# Nanobody variants against an EthD domain-containing protein

The target was a bacterial EthD domain-containing protein. Its site comprised a helical face, a short loop and the neighbouring strands, and the binder was a nanobody of 117 residues. All structures and outcomes here were predicted by computation, and none was tested experimentally.

Target sequence: MIKISFLYPHSKGGKFDMDYYLQRHMPRAIALFGAHPGYRGVAVERGLGAGAPGSDPAFTVMCHFLFESVPDFVAAAKAAGNELQLDIPNYTDAVPVVQISEVLTIG

Starting nanobody: QLQLVESGGGLVQAGGSMRLSCAASGSITFKVSGWHRQAPGKQRELVAAIFGRDTLYDDSVKGRFTISRDNTKNTVYLQMNSLKVEDTAVYYCARYGRRSKLYKAYWGQGTQVTVSS

Structure prediction before any mutation:
């Protein structure tokens, strides 16, 4: 099982339209990525802080997709990725950091 | 114990109409629901999705197919009009709901739709 993380860096004066992201962008992403049988789920997280009290988070929002394998994600992204990337300016001016990880621990 | 029950498939002549239904058992609220199809030898593809007031259609079905839902019955529908032989496929309901803070996919068993010329 692999995780694909979209990490939206926090910046002073940066904007993130959470209502658009949760009500418009993410449902569309779920419909498009969920088309692939290797899709296992997605979680979205709001940054609360960096660890020191009152500090700004490193990332305003994090999105984590779960897929069975990297080939499964690549296939889903080929079909859907351009449409979703073009939607980014509708909710943020941040450039997401993307990381692909293997899930090693079972909770 | 979530189960998806699909119904409404079968054989139909080209130009005809058919309605698929997908009822969910259990208490999960689905924010995204959709229909996918898989023709022989091809990959599964999205046909239509519904979320909030928004809908999404594959270009090949726009104007012919309509997705809708009845939240009181926890059911999603696909109305298929002006059917073509190329619409022949197994149709799968997909419902996306929160479980353990993840939006997971729940799949129906598949319903054969066959369009004859």
């Amino acid at each position: 099982m692999i995780k694909i993380s979209f990490l939206y860096p926090h910046s002073k004066g940066g904007k993130f339209d959470m209502d658009y992201y949760l009500q418009r962008h993410m449902p569309r992403a779920i419909a498009l990525f969920g088309a692939h049988p290797g899709y296992r789920g997605v979680a979205v997280e709001r940054g609360l802080g960096a660890g020191a009290p009152g500090s700004d988070p490193a990332f305003t929002v994090m999105c984590h997709f779960l897929f069975e394998s990297v080939p499964d994600f690549v296939a889903a992204a080929k079909a859907a990725g351009n449409e979703l990337q073009l939607d980014i300016p509708n909710y943020t001016d941040a450039v997401p950091v993307v990381q692909i990880s293997e899930v090693l621990t079972i909770g | 114990q979530l189960q998806l029950v699909e119904s409404g498939g079968g054989l139909v002549q080209a130009g005809g109409s058919m309605r698929l239904s997908c009822a969910a058992s259990g208490s999960i609220t689905f924010k995204v629901s959709g229909w996918h199809r898989q023709a022989p030898g091809k990959q599964r593809e999205l046909v239509a999705a519904i979320f909030g007031r928004d809908t999404l259609y594959d270009d090949s079905v726009k104007g012919r197919f309509t997705i809708s839902r009845d939240n009181t019955k926890n059911t999603v529908y696909l109305q298929m009009n002006s059917l073509k032989v190329e619409d022949t496929a197994v149709y799968y309901c997909a419902r996306y709901g929160r479980r353990s803070k993840l939006y997971k996919a729940y799949w129906g068993q598949g319903t054969q739709v066959t369009v004859s010329s």

Numbering is sequential along each chain and follows no antibody scheme. Every mutation was made in the binder, and each mutant was compared with the best design so far, called the working design.

## The helix flank and the strands

The first mutant combined L to Q at position 56 in CDR2 with L to Y at position 102 in CDR3. L56 had rested against target L32, and L102 against target A43 and L66. With both mutations present, the binder's hold was predicted to loosen greatly. No reliable pose emerged. A polar glutamine may have suited the target leucine poorly, though its effect could not be separated from the tyrosine's.

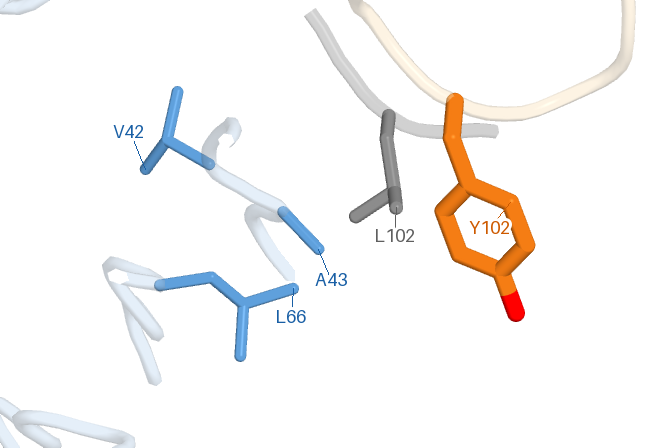
L to Y at position 102, overlaid on the earlier pose near target V42, A43 and L66, with the old side chain gray, the new one orange and target residues blue. Throughout, dashed lines are the polar contacts of just the one model drawn; a bond that most other predictions lack is treated as absent in the text.

L to I at position 102 altered only the leucine lying on target A43 and L66. Against the working design, this was predicted to leave a poorer binder. Its placement was uncertain. Since isoleucine is about as hydrophobic as leucine but branches nearer the backbone, shape probably mattered on these strands.

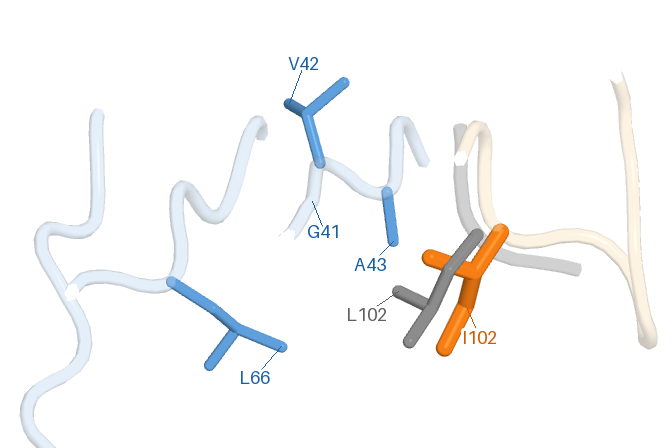
L to I at position 102, beside target G41, V42, A43 and L66.

## CDR3 at the end of the helix

A to F at position 105 enlarged a CDR3 residue that had touched target Y39. In the model, this mutant looked neither better nor worse than the working design, and it was not kept. The ring reached target I30 and G34, but binder V32 lost target I30, and binder Y96 lost its packing and hydrogen bond with target G34. The gains and losses may have cancelled.

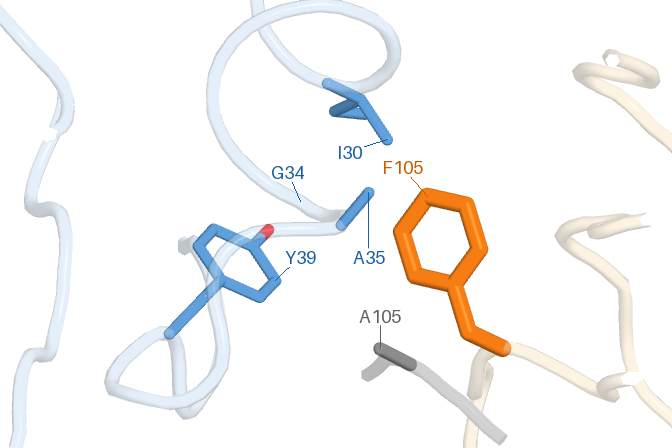
A to F at position 105, beside target I30, G34, A35 and Y39.

Y to H at position 96 replaced a CDR3 ring that had lain against target I30, G34 and Y39 and hydrogen-bonded to the G34 backbone. With histidine there, the hold was expected to loosen. The model gave no dependable pose, but a smaller, more polar ring plausibly could not supply the same packing and reach.

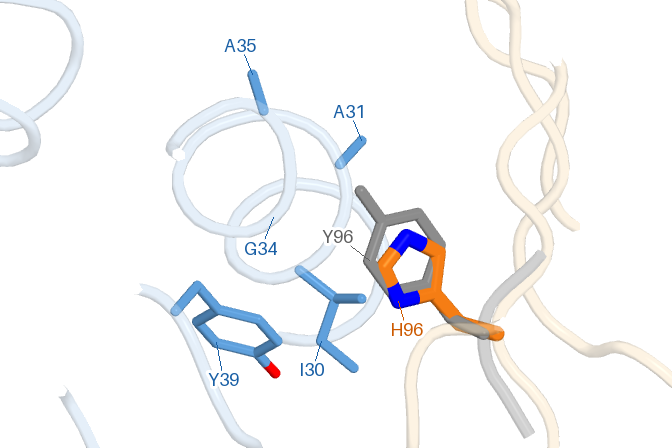
Y to H at position 96, beside target I30, A31, G34, A35 and Y39.

## CDR2 at the start of the helix

F to W at position 51 changed the CDR2 ring that had covered target P27 and R28. The mutation was predicted to make a better binder, and this mutant became the working design. Tryptophan kept that packing and hydrogen-bonded to the backbone of target Q23, while binder K31 gained a hydrogen bond to the backbone of target L22. The broader ring and its NH donor, which phenylalanine lacks, probably helped.

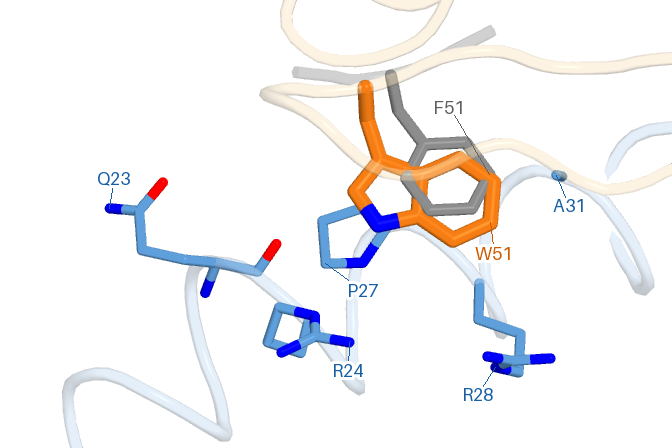
F to W at position 51, beside target Q23, R24, P27, R28 and A31.

W to R at position 51 came with D to E at position 54, also in CDR2. W51 had contacted target Q23, P27 and R28, while D54 had leaned on target R24 and formed a salt bridge with it. The modelled mutant looked like a far worse binder than the working design. It had no trustworthy pose. Arginine may have been repelled by target R24 and R28, or the longer glutamate may have misaligned the salt bridge.

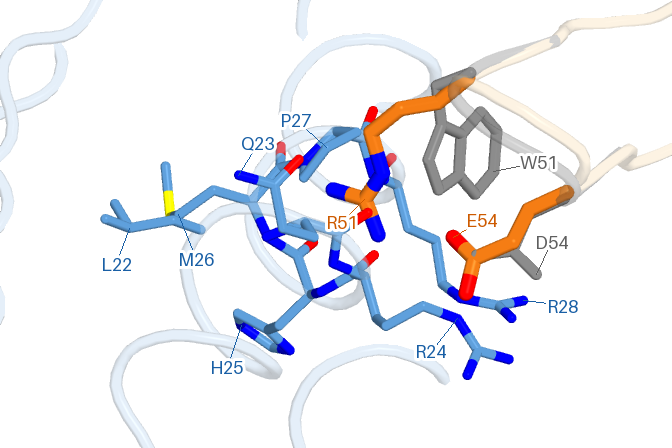
W to R at position 51 and D to E at position 54, overlaid on the earlier pose near target L22 through R28.

## Across the helix and the strand edge

Y to W at position 96 was paired with L to Y at position 102. Y96 had touched target I30 and G34, hydrogen-bonding to the latter's backbone, and L102 had touched target V42, A43 and L66. With this pair present, the hold was predicted to weaken. Both new rings kept those neighbours, W96 also met target Y39, and binder W107 reached target A35. The hydrogen bond was gone, however, and the added packing may not have made up for it.

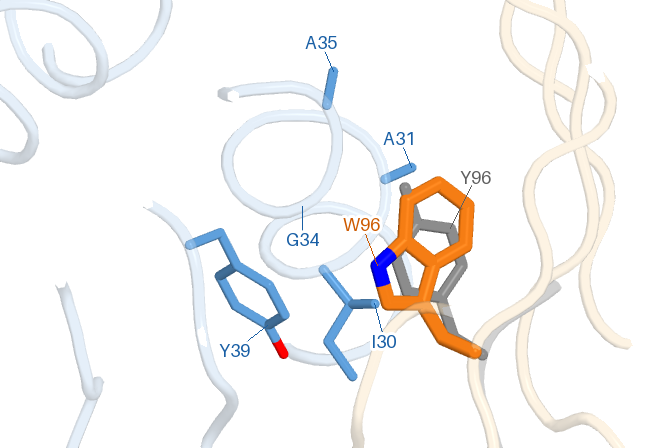
Y to W at position 96, beside target I30, A31, G34, A35 and Y39.

L to D at position 56 accompanied Y to Q at position 103 in CDR3. L56 had met target L32, while Y103 had lain on target I30 and hydrogen-bonded through its backbone to target Y39 and V42. Against the working design, the pair was predicted to leave a much poorer binder. No pose was convincing. Both mutations put polar groups where hydrophobic packing had been, a likely cost.

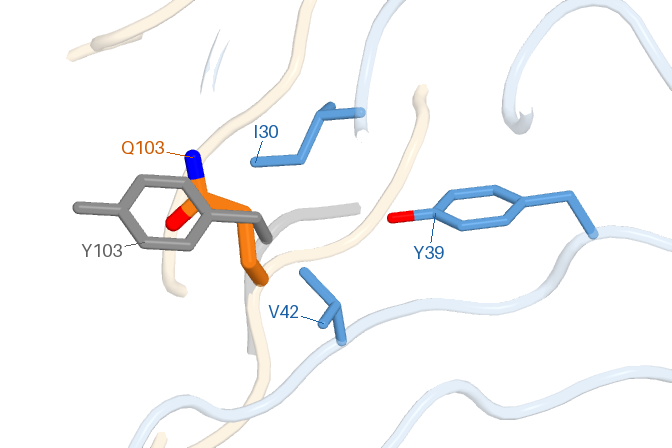
Y to Q at position 103, beside target I30, Y39 and V42.

## CDR1 and its neighbours on the helix

V to I at position 32 lengthened a CDR1 side chain nestled among target P27, I30 and A31. The computed mutant looked about as good a binder as the working design, which stayed in place. Isoleucine no longer touched target A31, and binder K31 lost its hydrogen bond to target L22, while binder W107 gained target G34 and A35. This seemed an even exchange.

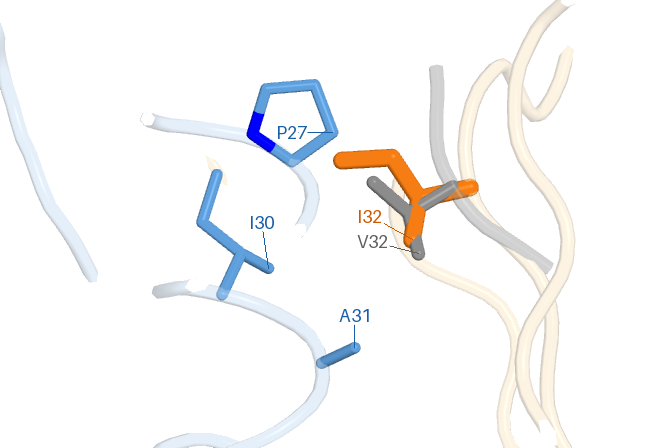
V to I at position 32, beside target P27, I30 and A31.

K to F at position 31 in CDR1 was joined by W to I at position 51. K31 had touched target P27 and bonded to the L22 backbone, and W51 had engaged target Q23, P27 and R28. With these mutations, the hold was expected to loosen sharply. The binder could not be placed reliably. Neither new side chain could form a hydrogen bond, and isoleucine offered less surface than tryptophan, so either mutation could have contributed.

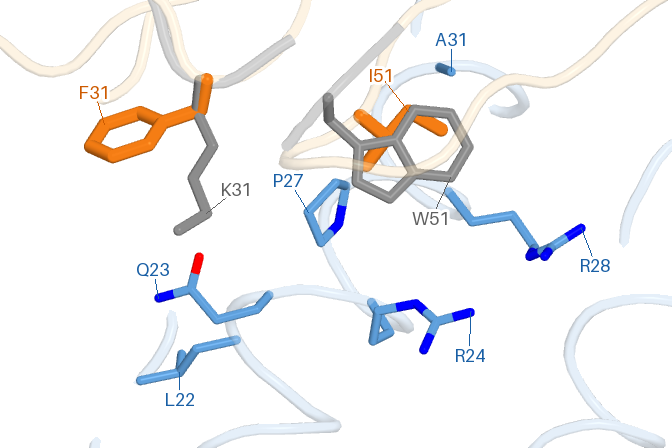
W to I at position 51 and K to F at position 31, overlaid on the earlier pose near target L22, Q23, P27 and R28.

K to L at position 31 came with A to G at position 105. The lysine had contacted target L22 and P27, and the alanine target Y39. Together they were predicted to make a far better binder, and both mutations entered the working design. L31 stayed on target P27 without the hydrogen bond, G105 only grazed target Y39, and binder W51 now reached target A31. Leucine may have suited the nonpolar proline, or glycine may have let the binder settle differently, but neither was tried alone.

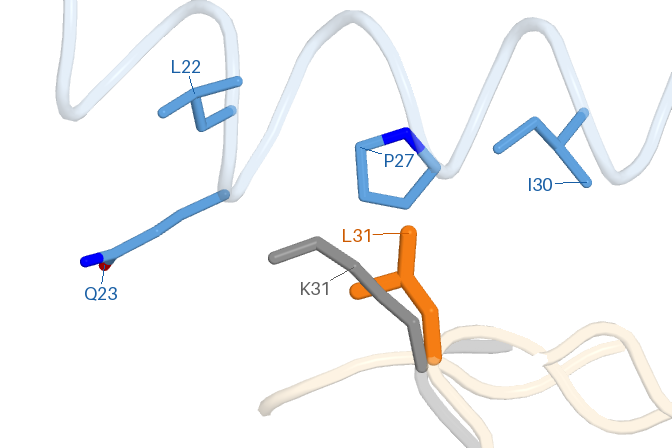
K to L at position 31, beside target L22, Q23, P27 and I30.

## Charged and nonpolar patches of the helix

D to E at position 54 and L to V at position 56 changed the residues facing target R24 and L32, respectively. In the prediction, this mutant looked like a far worse binder than the working design. Its pose was unresolved. Charge and hydrophobic character were preserved, which suggested that side-chain length or shape mattered at one or both positions.

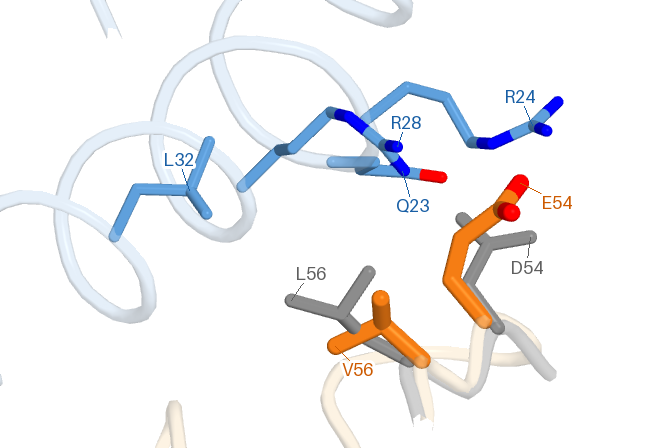
D to E at position 54 and L to V at position 56, overlaid on the earlier pose near target Q23, R24, R28 and L32.

D to F at position 54 was combined with Y to H at position 103. D54 had paired with target R24, and Y103 had rested on target I30 and V42, with backbone hydrogen bonds to target Y39 and V42. With both present, the hold was predicted to weaken greatly. No dependable pose was found. Phenylalanine could not form the salt bridge, and histidine probably covered the nonpolar patch less well.

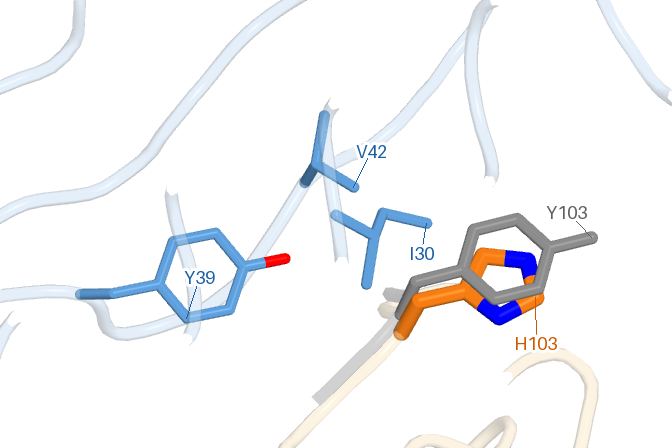
Y to H at position 103, beside target I30, Y39 and V42.

L to Y at position 31 replaced the leucine sitting on target P27. Against the working design, this single mutation was predicted to leave a much poorer binder. The new contacts could not be established, but a long, rigid aromatic side chain may have fitted badly beside the proline, as phenylalanine may have earlier.

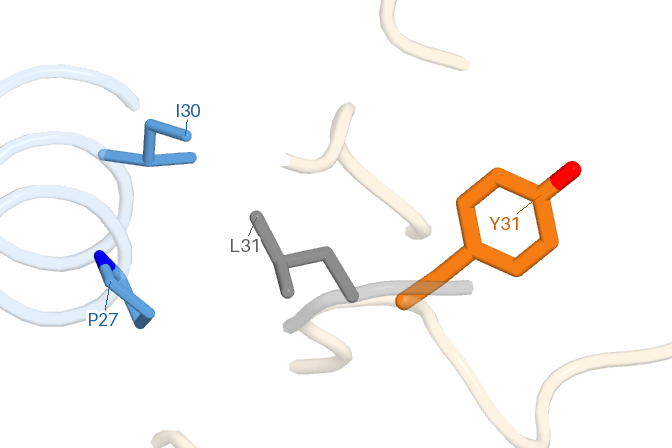
L to Y at position 31, beside target P27 and I30.

## The CDR3 loop and the CDR2 flank

Y to F at position 103 came with K to A at position 104. Y103 had engaged target I30, Y39 and V42, whereas K104 had only brushed target R40. The modelled mutant looked like a worse binder than the working design. F103 kept the packing and backbone hydrogen bonds, A104 skimmed target R40 and G41, and binder W51 lost target A31. These small shifts did not clearly explain the result.

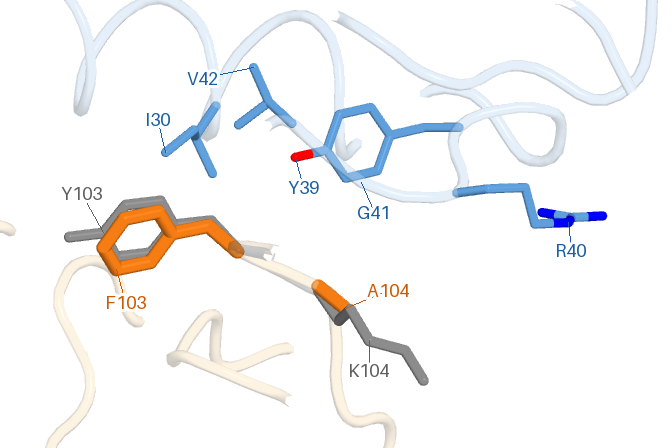
Y to F at position 103 and K to A at position 104, beside target I30 and Y39 through V42.

W to I at position 51 was paired with K to W at position 104. W51 had spread over target P27, R28 and A31, and K104 had scarcely met target R40. With this pair in place, the hold was expected to loosen greatly. No reliable pose resulted. Losing the broad ring at 51 was a plausible cause, although new bulk at 104 could also have interfered.

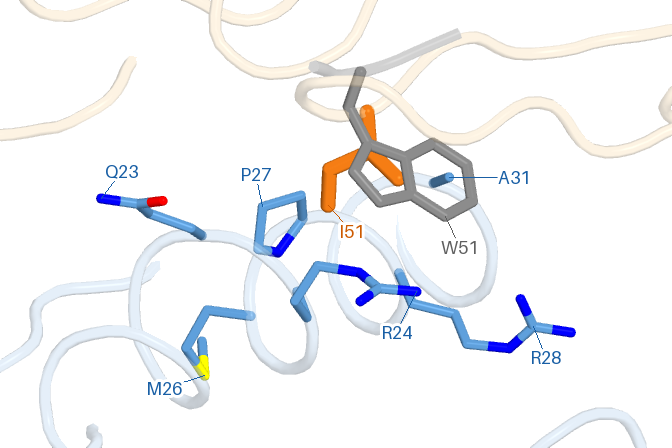
W to I at position 51, overlaid on the earlier pose near target Q23, R24, P27, R28 and A31.

L to G at position 56 removed the side chain that had leaned on target L32. Relative to the working design, it was predicted to give a far poorer binder. The pose was uncertain. Loss of the leucine-to-leucine contact was the likely reason, consistent with the other mutants at this position, though glycine may also have made CDR2 more flexible.

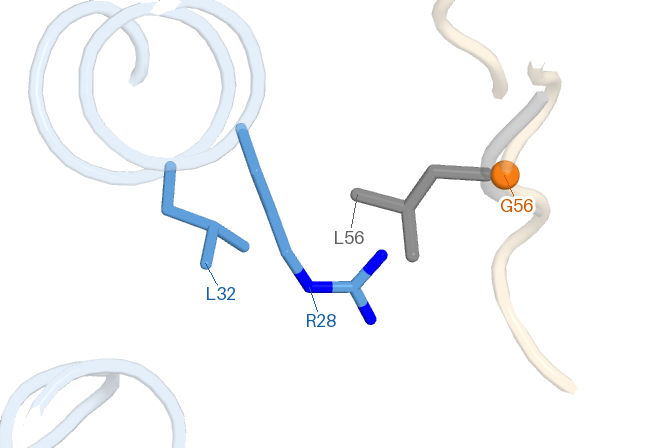
L to G at position 56, overlaid on the earlier pose near target R28 and L32.

R to L at position 98 and K to G at position 101 both lay in CDR3. R98 had made no lasting contact with the target, and K101 had only grazed target V42 and A43. The computed mutant looked like a better binder than the working design and replaced it. L98 still had no steady partner and G101 grazed the same residues, so contacts did not explain the gain. Shedding positive charge or changing the loop's preferred shape may have helped.

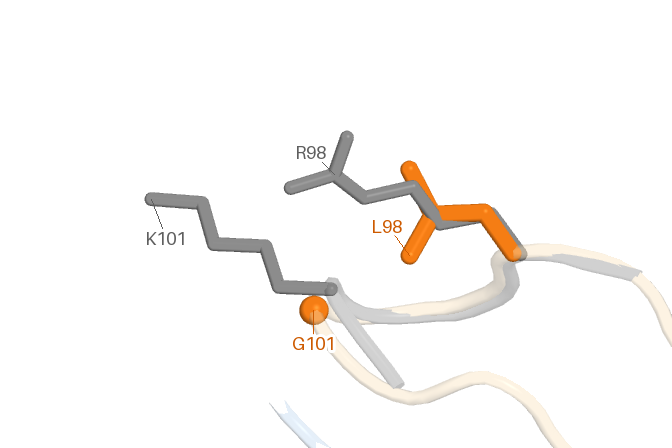
K to G at position 101 and R to L at position 98, with no target residue near enough to be drawn.

## The whole interface

That mutant was the best design overall, with a confidently modelled interface and far better predicted binding than the start. It carried K to L at position 31, F to W at 51, R to L at 98, K to G at 101 and A to G at 105.

Final nanobody: QLQLVESGGGLVQAGGSMRLSCAASGSITFLVSGWHRQAPGKQRELVAAIWGRDTLYDDSVKGRFTISRDNTKNTVYLQMNSLKVEDTAVYYCARYGLRSGLYKGYWGQGTQVTVSS

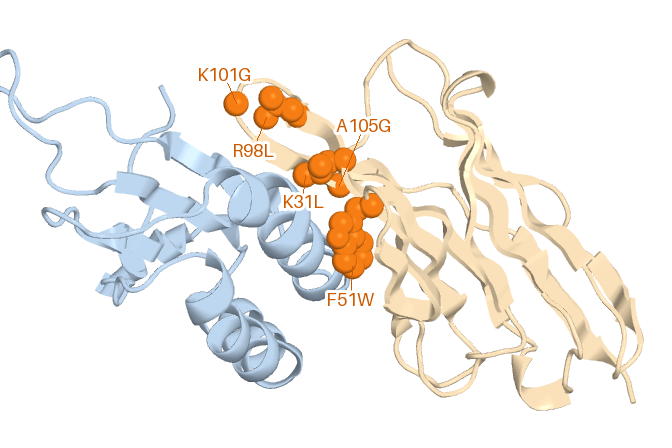
The final complex, with the target pale blue, the binder pale orange and side chains that differ from the start as orange spheres.

The predictions favored a largely nonpolar surface along the target helix: leucine at binder position 31 on target P27, valine or isoleucine at 32 by target P27 and I30, tryptophan at 51 across target P27, R28 and A31, and leucine at 56 on target L32. Framework H36 touched target A35 but was never varied.

The favored designs also kept aspartate at 54 for the salt bridge to target R24, although it was never mutated alone, and tyrosine at 96 for packing and a hydrogen bond at target G34. At the strands, they used leucine at 102 on target V42, A43 and L66, and tyrosine at 103, which packed against target I30 and V42 while its backbone bonded to target Y39 and V42. Glycine at 101 and 105 and leucine at 31 and 98 were favored within the pairs that introduced them.

The predictions argued most directly against tyrosine at 31, glycine at 56, histidine at 96 and isoleucine at 102. Paired mutations also cautioned against giving up the ring at 51 or replacing D54 or Y103. Neither extra bulk nor a chemically similar replacement was reliably tolerated in the models.